# Fitting a minibinder to ADP-ribose pyrophosphatase

A surface that mixes prolines and other nonpolar side chains with charged and polar groups poses a chemical problem: a binder must cover the former without stripping water from the latter and leaving them unpaired. Here that surface belongs to ADP-ribose pyrophosphatase from Oceanospirillales, and the binder has 70 residues. All structures and binding outcomes below are computed predictions, not assay results.

Target sequence: MKYCSECGNKVSYYTPEGDNRPRHNCHFCQIIHYSNPNIVAGCLPVYQKNKILLCKRAIEPRRGYWTLPAGYMENNESVEAAALRETREEANAEVNIISLYTLTSIVHASQVQMLFLAELPTPEFSSGIESLDVQLFSFEDIPWNQLAFQTIKNALTFYIEDYKAGKFPLHNVVLKAPPKQLIKP

Starting binder: QNQSYEEYKQAGLDFFEEVLWASRDPKLMELYKEYLESPDKEEALIELLENFEAWLERRGFESAFSEENQ

The predicted pose of the binder on its target:
């Protein structure tokens, strides 16, 4: 940020009094501009408990890879509303939310991902604009080597394990950096 | 080649990809493209991870990994 979004004057980047980190400060309108993590909301939609709805990505990154329906939460909606909206947009699917299923902190990307376990009551779905394909997968048919992101792989792994165990707890996860010596090869 | 060293490099790449895909950072995208286009993936991966470490250090993220024991 080079200019204040309120008045258009230049901002300065420094730690304001009483704060513990640098912010973009506007001296003209005396506004401190904060930067906060984004919320990604989506669903893990299941049909008859044993089939999972996946969307084949039409856009970068990872075009042609499979993911769950999810996207950025917008202002003026609840996180559940965002998850349902993204599922409608990407898969043309109406689902019933069961519970918050995964909560993943991606600290290094300033992002929190929330995936809701959701029931797809009928096998009615189709590709939205951001999806090349939308399909139901039995556990045996999940395309593990073509899943877009580790967070998706983790969510599907949790579901299969939880299905076998007969219970579906909330999975609160932090995506962790590998050991420090790995970062310095 | 050491098996744990290969696991070590793969874990670094996996973490890089997660940060890349979530952040969509233009610098990380450029680093990934250079890696993918390189004819020598072994050398390119090492260079990718070194540059990624520098990117992390400039952003101050190292302290977040050790807070579990505070």

Binder helix 1 supplies most of the initial interface, while L56 in helix 3 and F61 in the following loop meet target H108. Each step modifies the template, meaning the best design so far. Residues belong to the binder unless labelled as the target's.

## Step 1: F15->K, E18->S, L49->F

These substitutions raise a flag for a large predicted affinity loss. In the template, F15 lies against target H108 and K176 through P178, E18 hydrogen-bonds to the target Q150 backbone, and L49 lacks a steady partner. The variant cannot be placed reliably, plausibly because it gives up these helix 1 interactions.

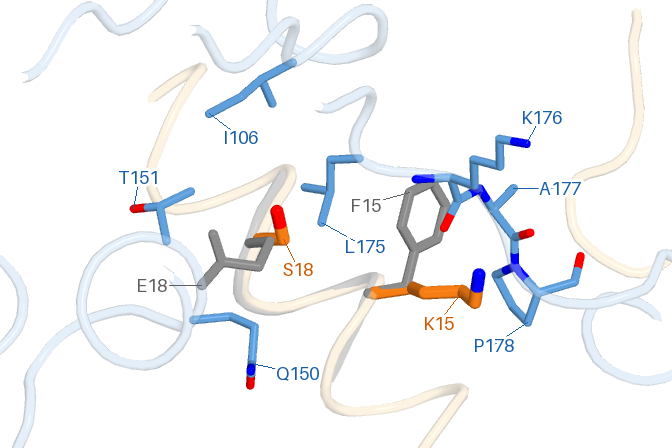
F15->K and E18->S overlaid on the template pose near target Q150 and P178, with old side chains gray, new ones orange and target residues blue. Here and below, any dashes link polar atoms that lie close in one sampled model; some don't hold up in repeat predictions, and the text doesn't count them.

## Step 2: E53->Y, L56->K, E57->Y

Compared with the template, this set produces looser predicted binding. Of these helix 3 positions, only L56 engages the target, at H108. Replacing it with a charge may be costly, but the variant's placement is uncertain.

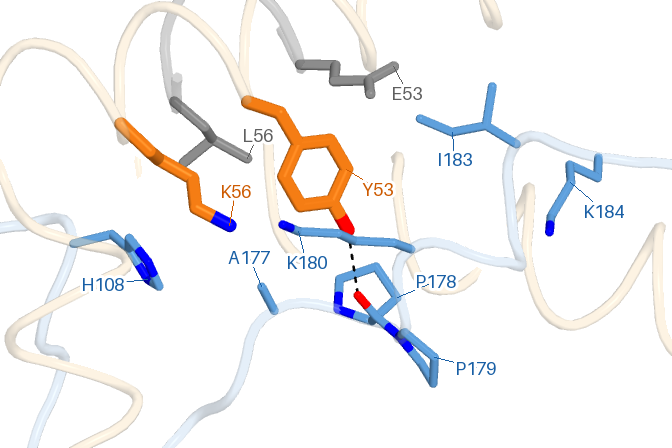
E53->Y and L56->K near target H108, K180 and I183.

## Step 3: E53->M

The binder with E53->M is predicted to match the template. Glutamate has no lasting target contact and methionine only grazes target I183, so the interface changes little. E53 stays.

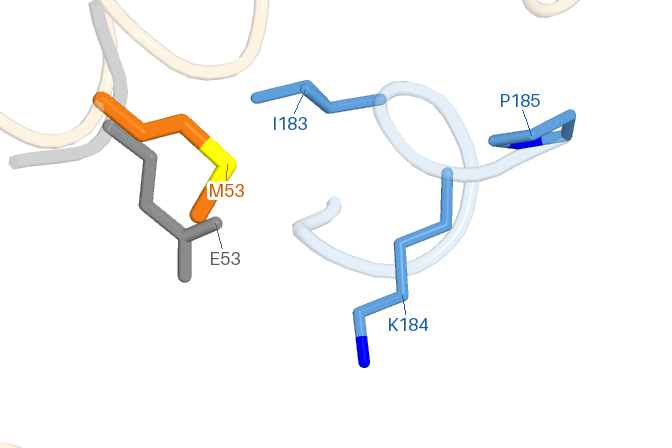
E53->M near target I183, K184 and P185.

## Step 4: A11->G, F15->Y, E53->M

The prediction flags this set as possibly neutral for affinity, and it is not kept. Y15 hydrogen-bonds to target H108, and Y8 gains packing against target K180. However, position 15 leaves target P178, which G11, lacking alanine's methyl group, now hardly reaches. M53 merely brushes target K180. Gains and losses may cancel.

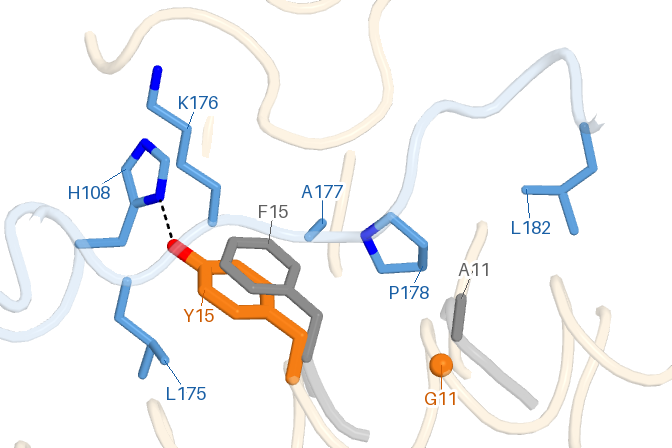
F15->Y and A11->G near target H108 and P178.

## Step 5: W21->D

W21->D produces tighter predicted binding and enters the template. The helix 1 tryptophan rests against target P61, R62 and F149. Aspartate retains target P61 and F149 and forms a salt bridge with target R57. Meanwhile, D14 pairs with target R62, and R24 no longer holds its positive charge near target R57. This basic patch seems to prefer complementary charge to bulk.

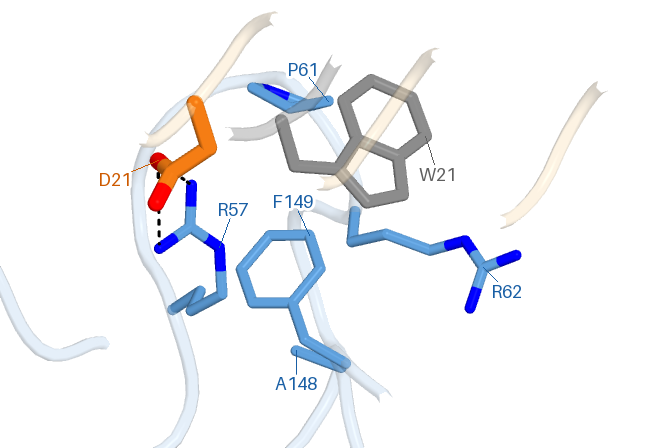
W21->D among target R57, P61, R62 and F149.

## Step 6: L20->E

The binder with L20->E is predicted to underperform the template by a wide margin. Leucine in helix 1 covers target P61, whereas the glutamate variant finds no dependable pose. A carboxylate is probably a poor partner for the nonpolar proline ring, even beside a basic patch.

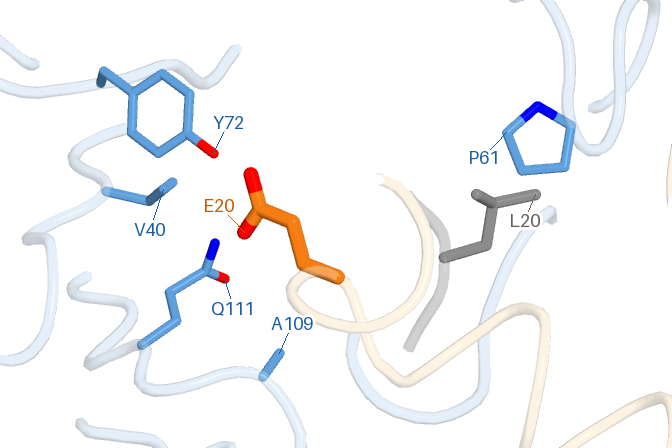
L20->E overlaid on the template pose near target P61 and Y72.

## Step 7: F61->W

F61->W is flagged for a large predicted affinity loss. Phenylalanine nestles against target V107 and H108. With tryptophan, the binder shifts, position 61 has no stable partner, and F65 leaves target P178. The larger ring may not fit.

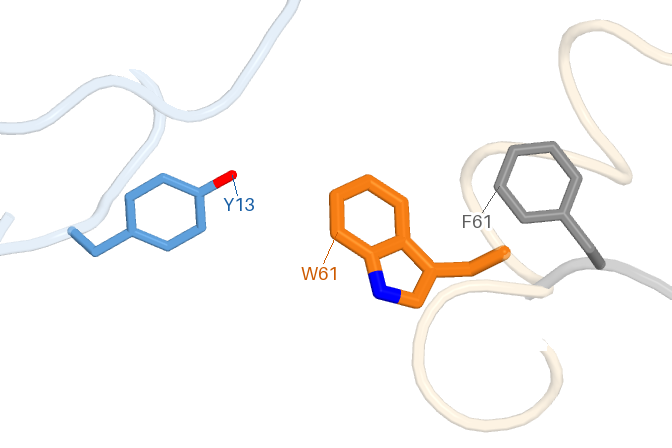
F61->W with target Y13, the old binder overlaid on the new pose.

## Step 8: Q1->N, Q3->M, V19->I, A64->Q

Together these produce tighter modelled binding, and all are carried forward. In helix 1, I19 keeps valine's contact with target H108 and also reaches target A109. In the loops, Q64 settles against target A177, which alanine only skims, M3 brushes target Q181, and position 1 releases target P185. Fuller packing is a plausible cause, though no substitution is isolated.

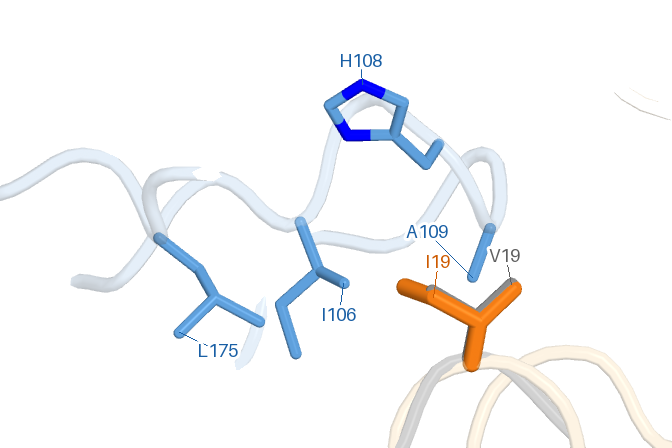
V19->I near target I106, H108 and A109.

## Step 9: Y5->P, F15->Y, L20->E, F61->M

This binder is expected to fall far short of the template, and its pose is unresolved. L20->E, already damaging alone, removes the leucine beside target P61 and may be explanation enough. Proline could also disturb helix 1, and M61 removes the ring that meets target V107 and H108. The effect of Y15 cannot be separated.

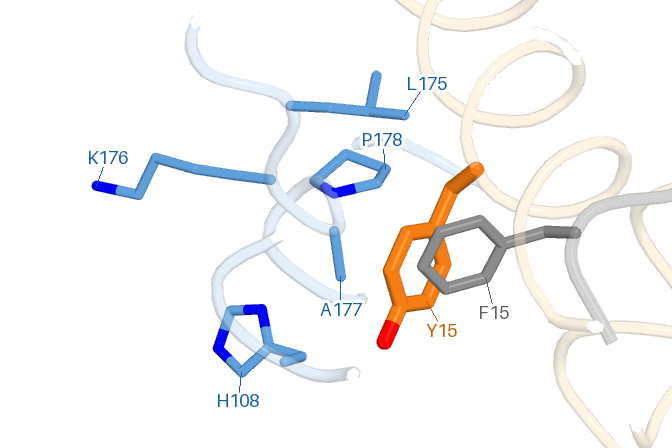
F15->Y near target H108 and L175 through P178.

## Step 10: N2->W, Q10->W, E18->L, E62->Q

The flag here is a steep drop in predicted affinity. N2 and Q10 make only glancing contacts, but E18 hydrogen-bonds to the backbone of target Q150 and T151 and to the latter's side chain, while E62 pairs with target K180. Leucine cannot supply those hydrogen bonds, nor glutamine that charge, which may explain why no reliable pose emerges.

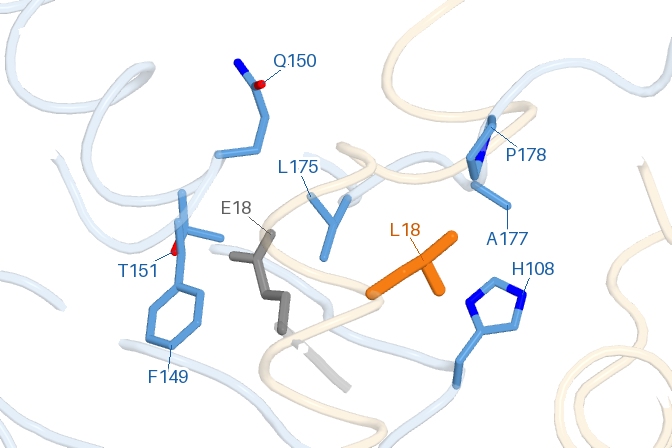
E18->L overlaid on the template pose near target F149, Q150 and T151.

## Step 11: S66->D

S66->D produces equivalent predicted binding and is not adopted. The loop serine skims target Q181 and I183, while aspartate only grazes target K180, forming no salt bridge.

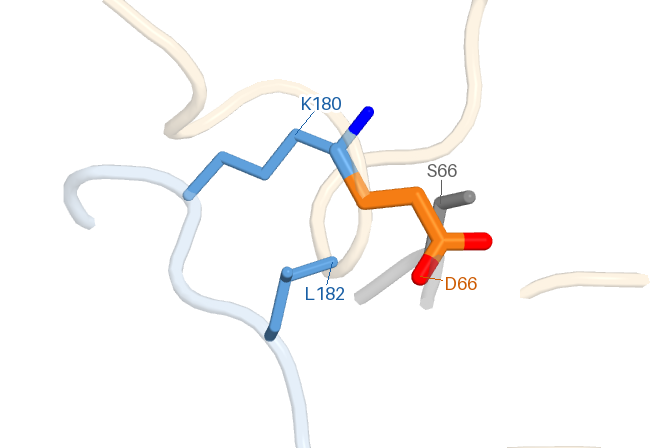
S66->D near target K180 and L182.

## Step 12: Y5->W

The binder with Y5->W matches the template in predicted affinity, so Y5 stays. Early in helix 1, tyrosine scarcely reaches target I183. Tryptophan lies against target K184 and P185, and M3 gains target P179. The contacts do not explain why this extra packing brings no benefit.

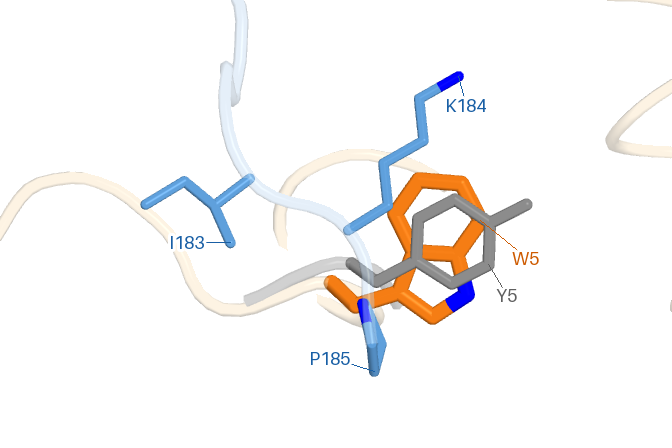
Y5->W near target I183, K184 and P185.

## Step 13: E17->D, I19->V, F65->Y

This set draws a flag for much weaker predicted binding. In the template, E17 forms a salt bridge with target R62, I19 meets target H108 and A109, and F65 covers target P178. Shortening the helix 1 side chains or adding a hydroxyl in the loop could hurt, but without a trustworthy pose the cause remains open.

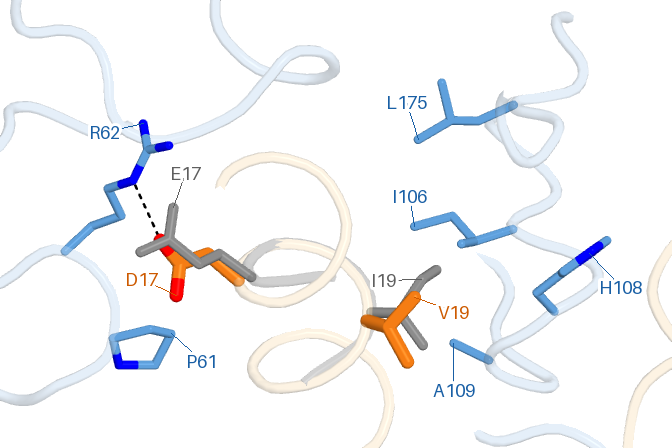
E17->D and I19->V near target P61, R62, H108 and A109.

## Step 14: F65->M

F65->M produces about the same computed binding and is not kept. The binder shifts: position 65 trades target P178 for a faint contact with target P22, and F61 leaves target V107 and H108. These losses do not account for the unchanged outcome.

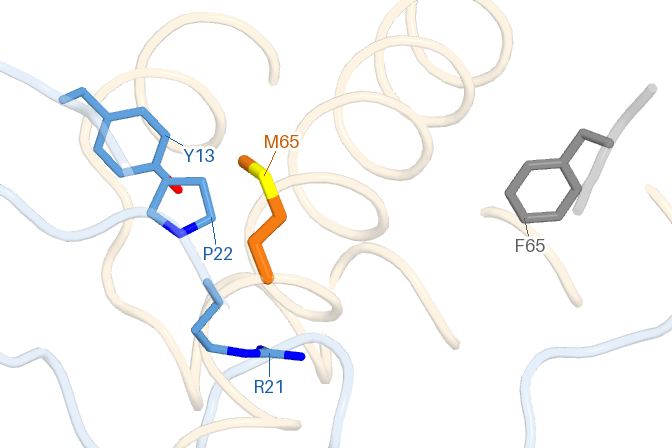
F65->M near target Y13, R21 and P22, the old binder overlaid on the new pose.

## Step 15: F15->Y, E47->Q, E53->N

This binder is predicted to outbind the template and replaces it. Y15 preserves phenylalanine's packing, adds target K176, and hydrogen-bonds to target H108. Y5, Y8 and L49 gain target P185, P178 and I183, respectively. Unlike in step 4, A11 remains and Y15 holds target P178, which may let the hydrogen bond pay off. Q47 and N53 lack steady target contacts, but removing charge from helix 3 could also contribute.

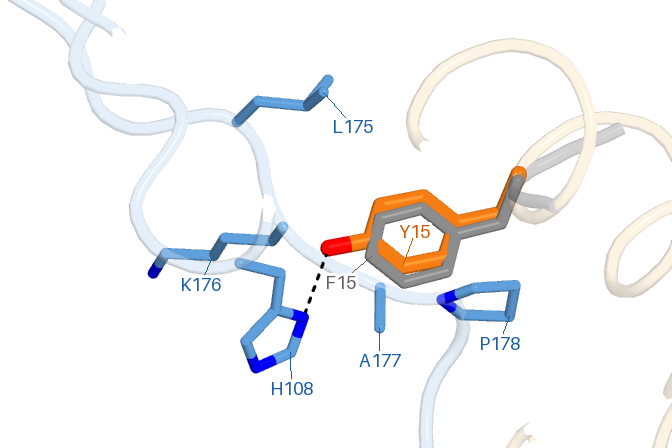
F15->Y beside target H108, L175, K176, A177 and P178.

## Step 16: Y8->L, E17->I, E18->M, L49->D

These substitutions are flagged for a predicted affinity loss. Y8 in helix 1 spans target P178 through I183 and hydrogen-bonds to that backbone, whereas leucine merely touches target P179 and Q181. I17 loses the salt bridge to target R62, M18 the hydrogen bonds to target Q150 and T151, and D49 the contact with target I183. The remaining packing apparently cannot compensate.

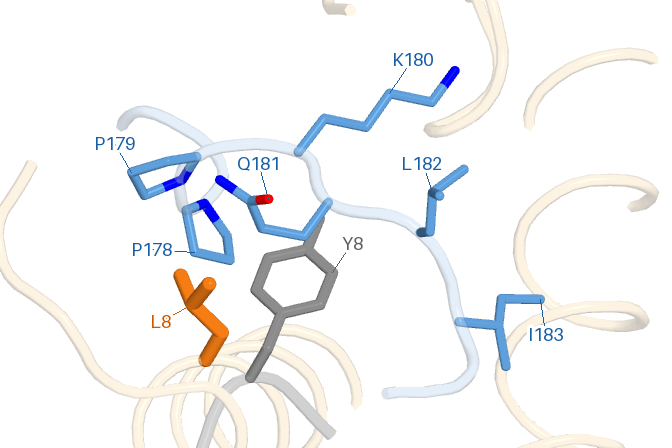
Y8->L along target P178 through I183.

## Step 17: D21->E, L56->E, F65->V, E68->I

Relative to the template, this set produces far looser predicted binding. E21 retains the salt bridge to target R57, and E56 adds polar bonds to target H108 and K180. However, V65 leaves target P178 and I183 to join I68 against target K180, while M3, Y5 and Y8 lose contacts along the same segment. Those losses may outweigh the new bonds.

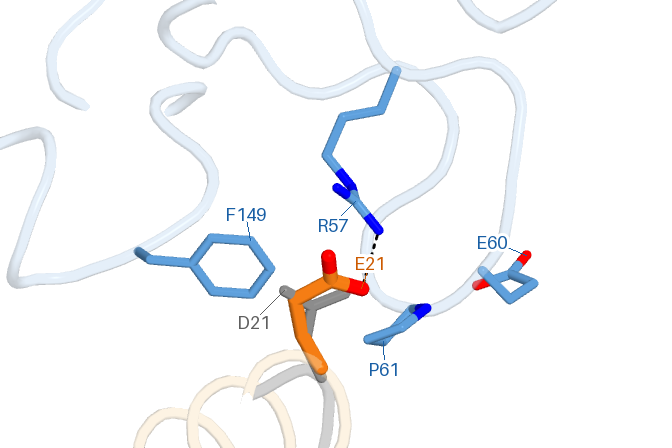
D21->E near target R57, E60, P61 and F149.

## Step 18: Y5->M

The binder with Y5->M is expected to match the template, which stays unchanged. Methionine keeps target L182 and K184 and exchanges target P185 for I183, while E67 loses packing against target K184. As in step 12, position 5 appears to accept different large side chains.

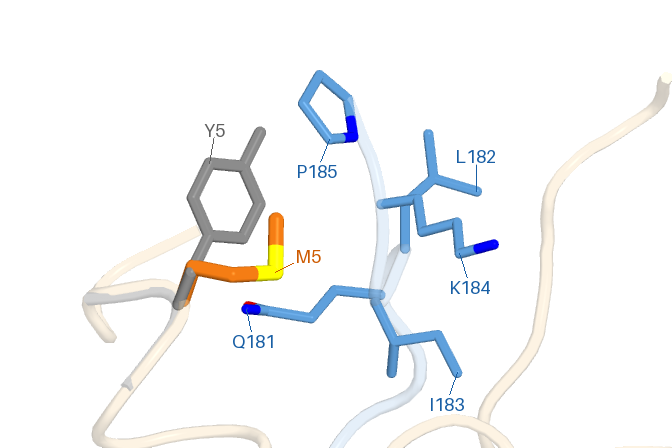
Y5->M along target Q181 through P185.

## The resulting design

The best design comes from step 15 and carries Q1->N, Q3->M, F15->Y, V19->I, W21->D, E47->Q, E53->N and A64->Q. Its predicted binding is far better than the starting binder's, and its interface is modelled with confidence.

Final binder: NNMSYEEYKQAGLDYFEEILDASRDPKLMELYKEYLESPDKEEALIQLLENFNAWLERRGFESQFSEENQ

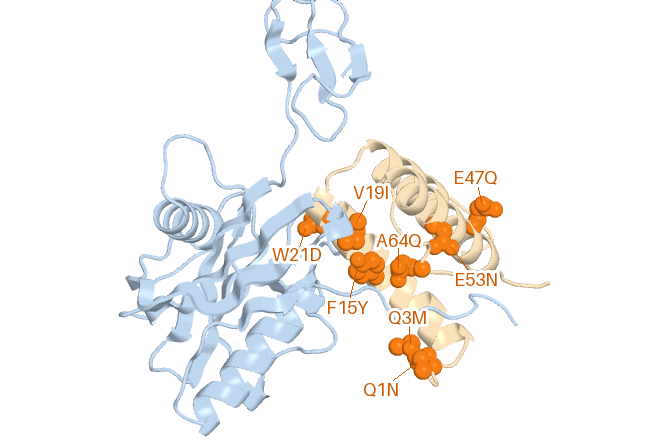
The final complex, with the target pale blue, the binder pale orange and side chains that differ from the start as orange spheres.

## What this target wants from a binder

The predictions favor an interface carried by helix 1, with acids in specific places: D21 against target R57, D14 and E17 against target R62, and E18 hydrogen-bonded to target Q150 and T151. Among these acids, they favor nonpolar L20 on target P61 and I19 on target H108 and A109.

They also favor tyrosines that combine packing with hydrogen bonding, Y8 along the target's C-terminal segment and Y15 at target H108, supported by A11, L56 and F61. Positions 20, 21 and 61 have the clearest evidence, from single substitutions, while the other preferences rest on contacts or grouped changes. Positions 5, 53 and 66 tolerate the single substitutions tried.

The predictions disfavor glutamate at 20 and tryptophan at 61. Less certainly, they argue against charge at 15 or 56 and against replacing the polar groups at 8, 17 and 18 with nonpolar side chains.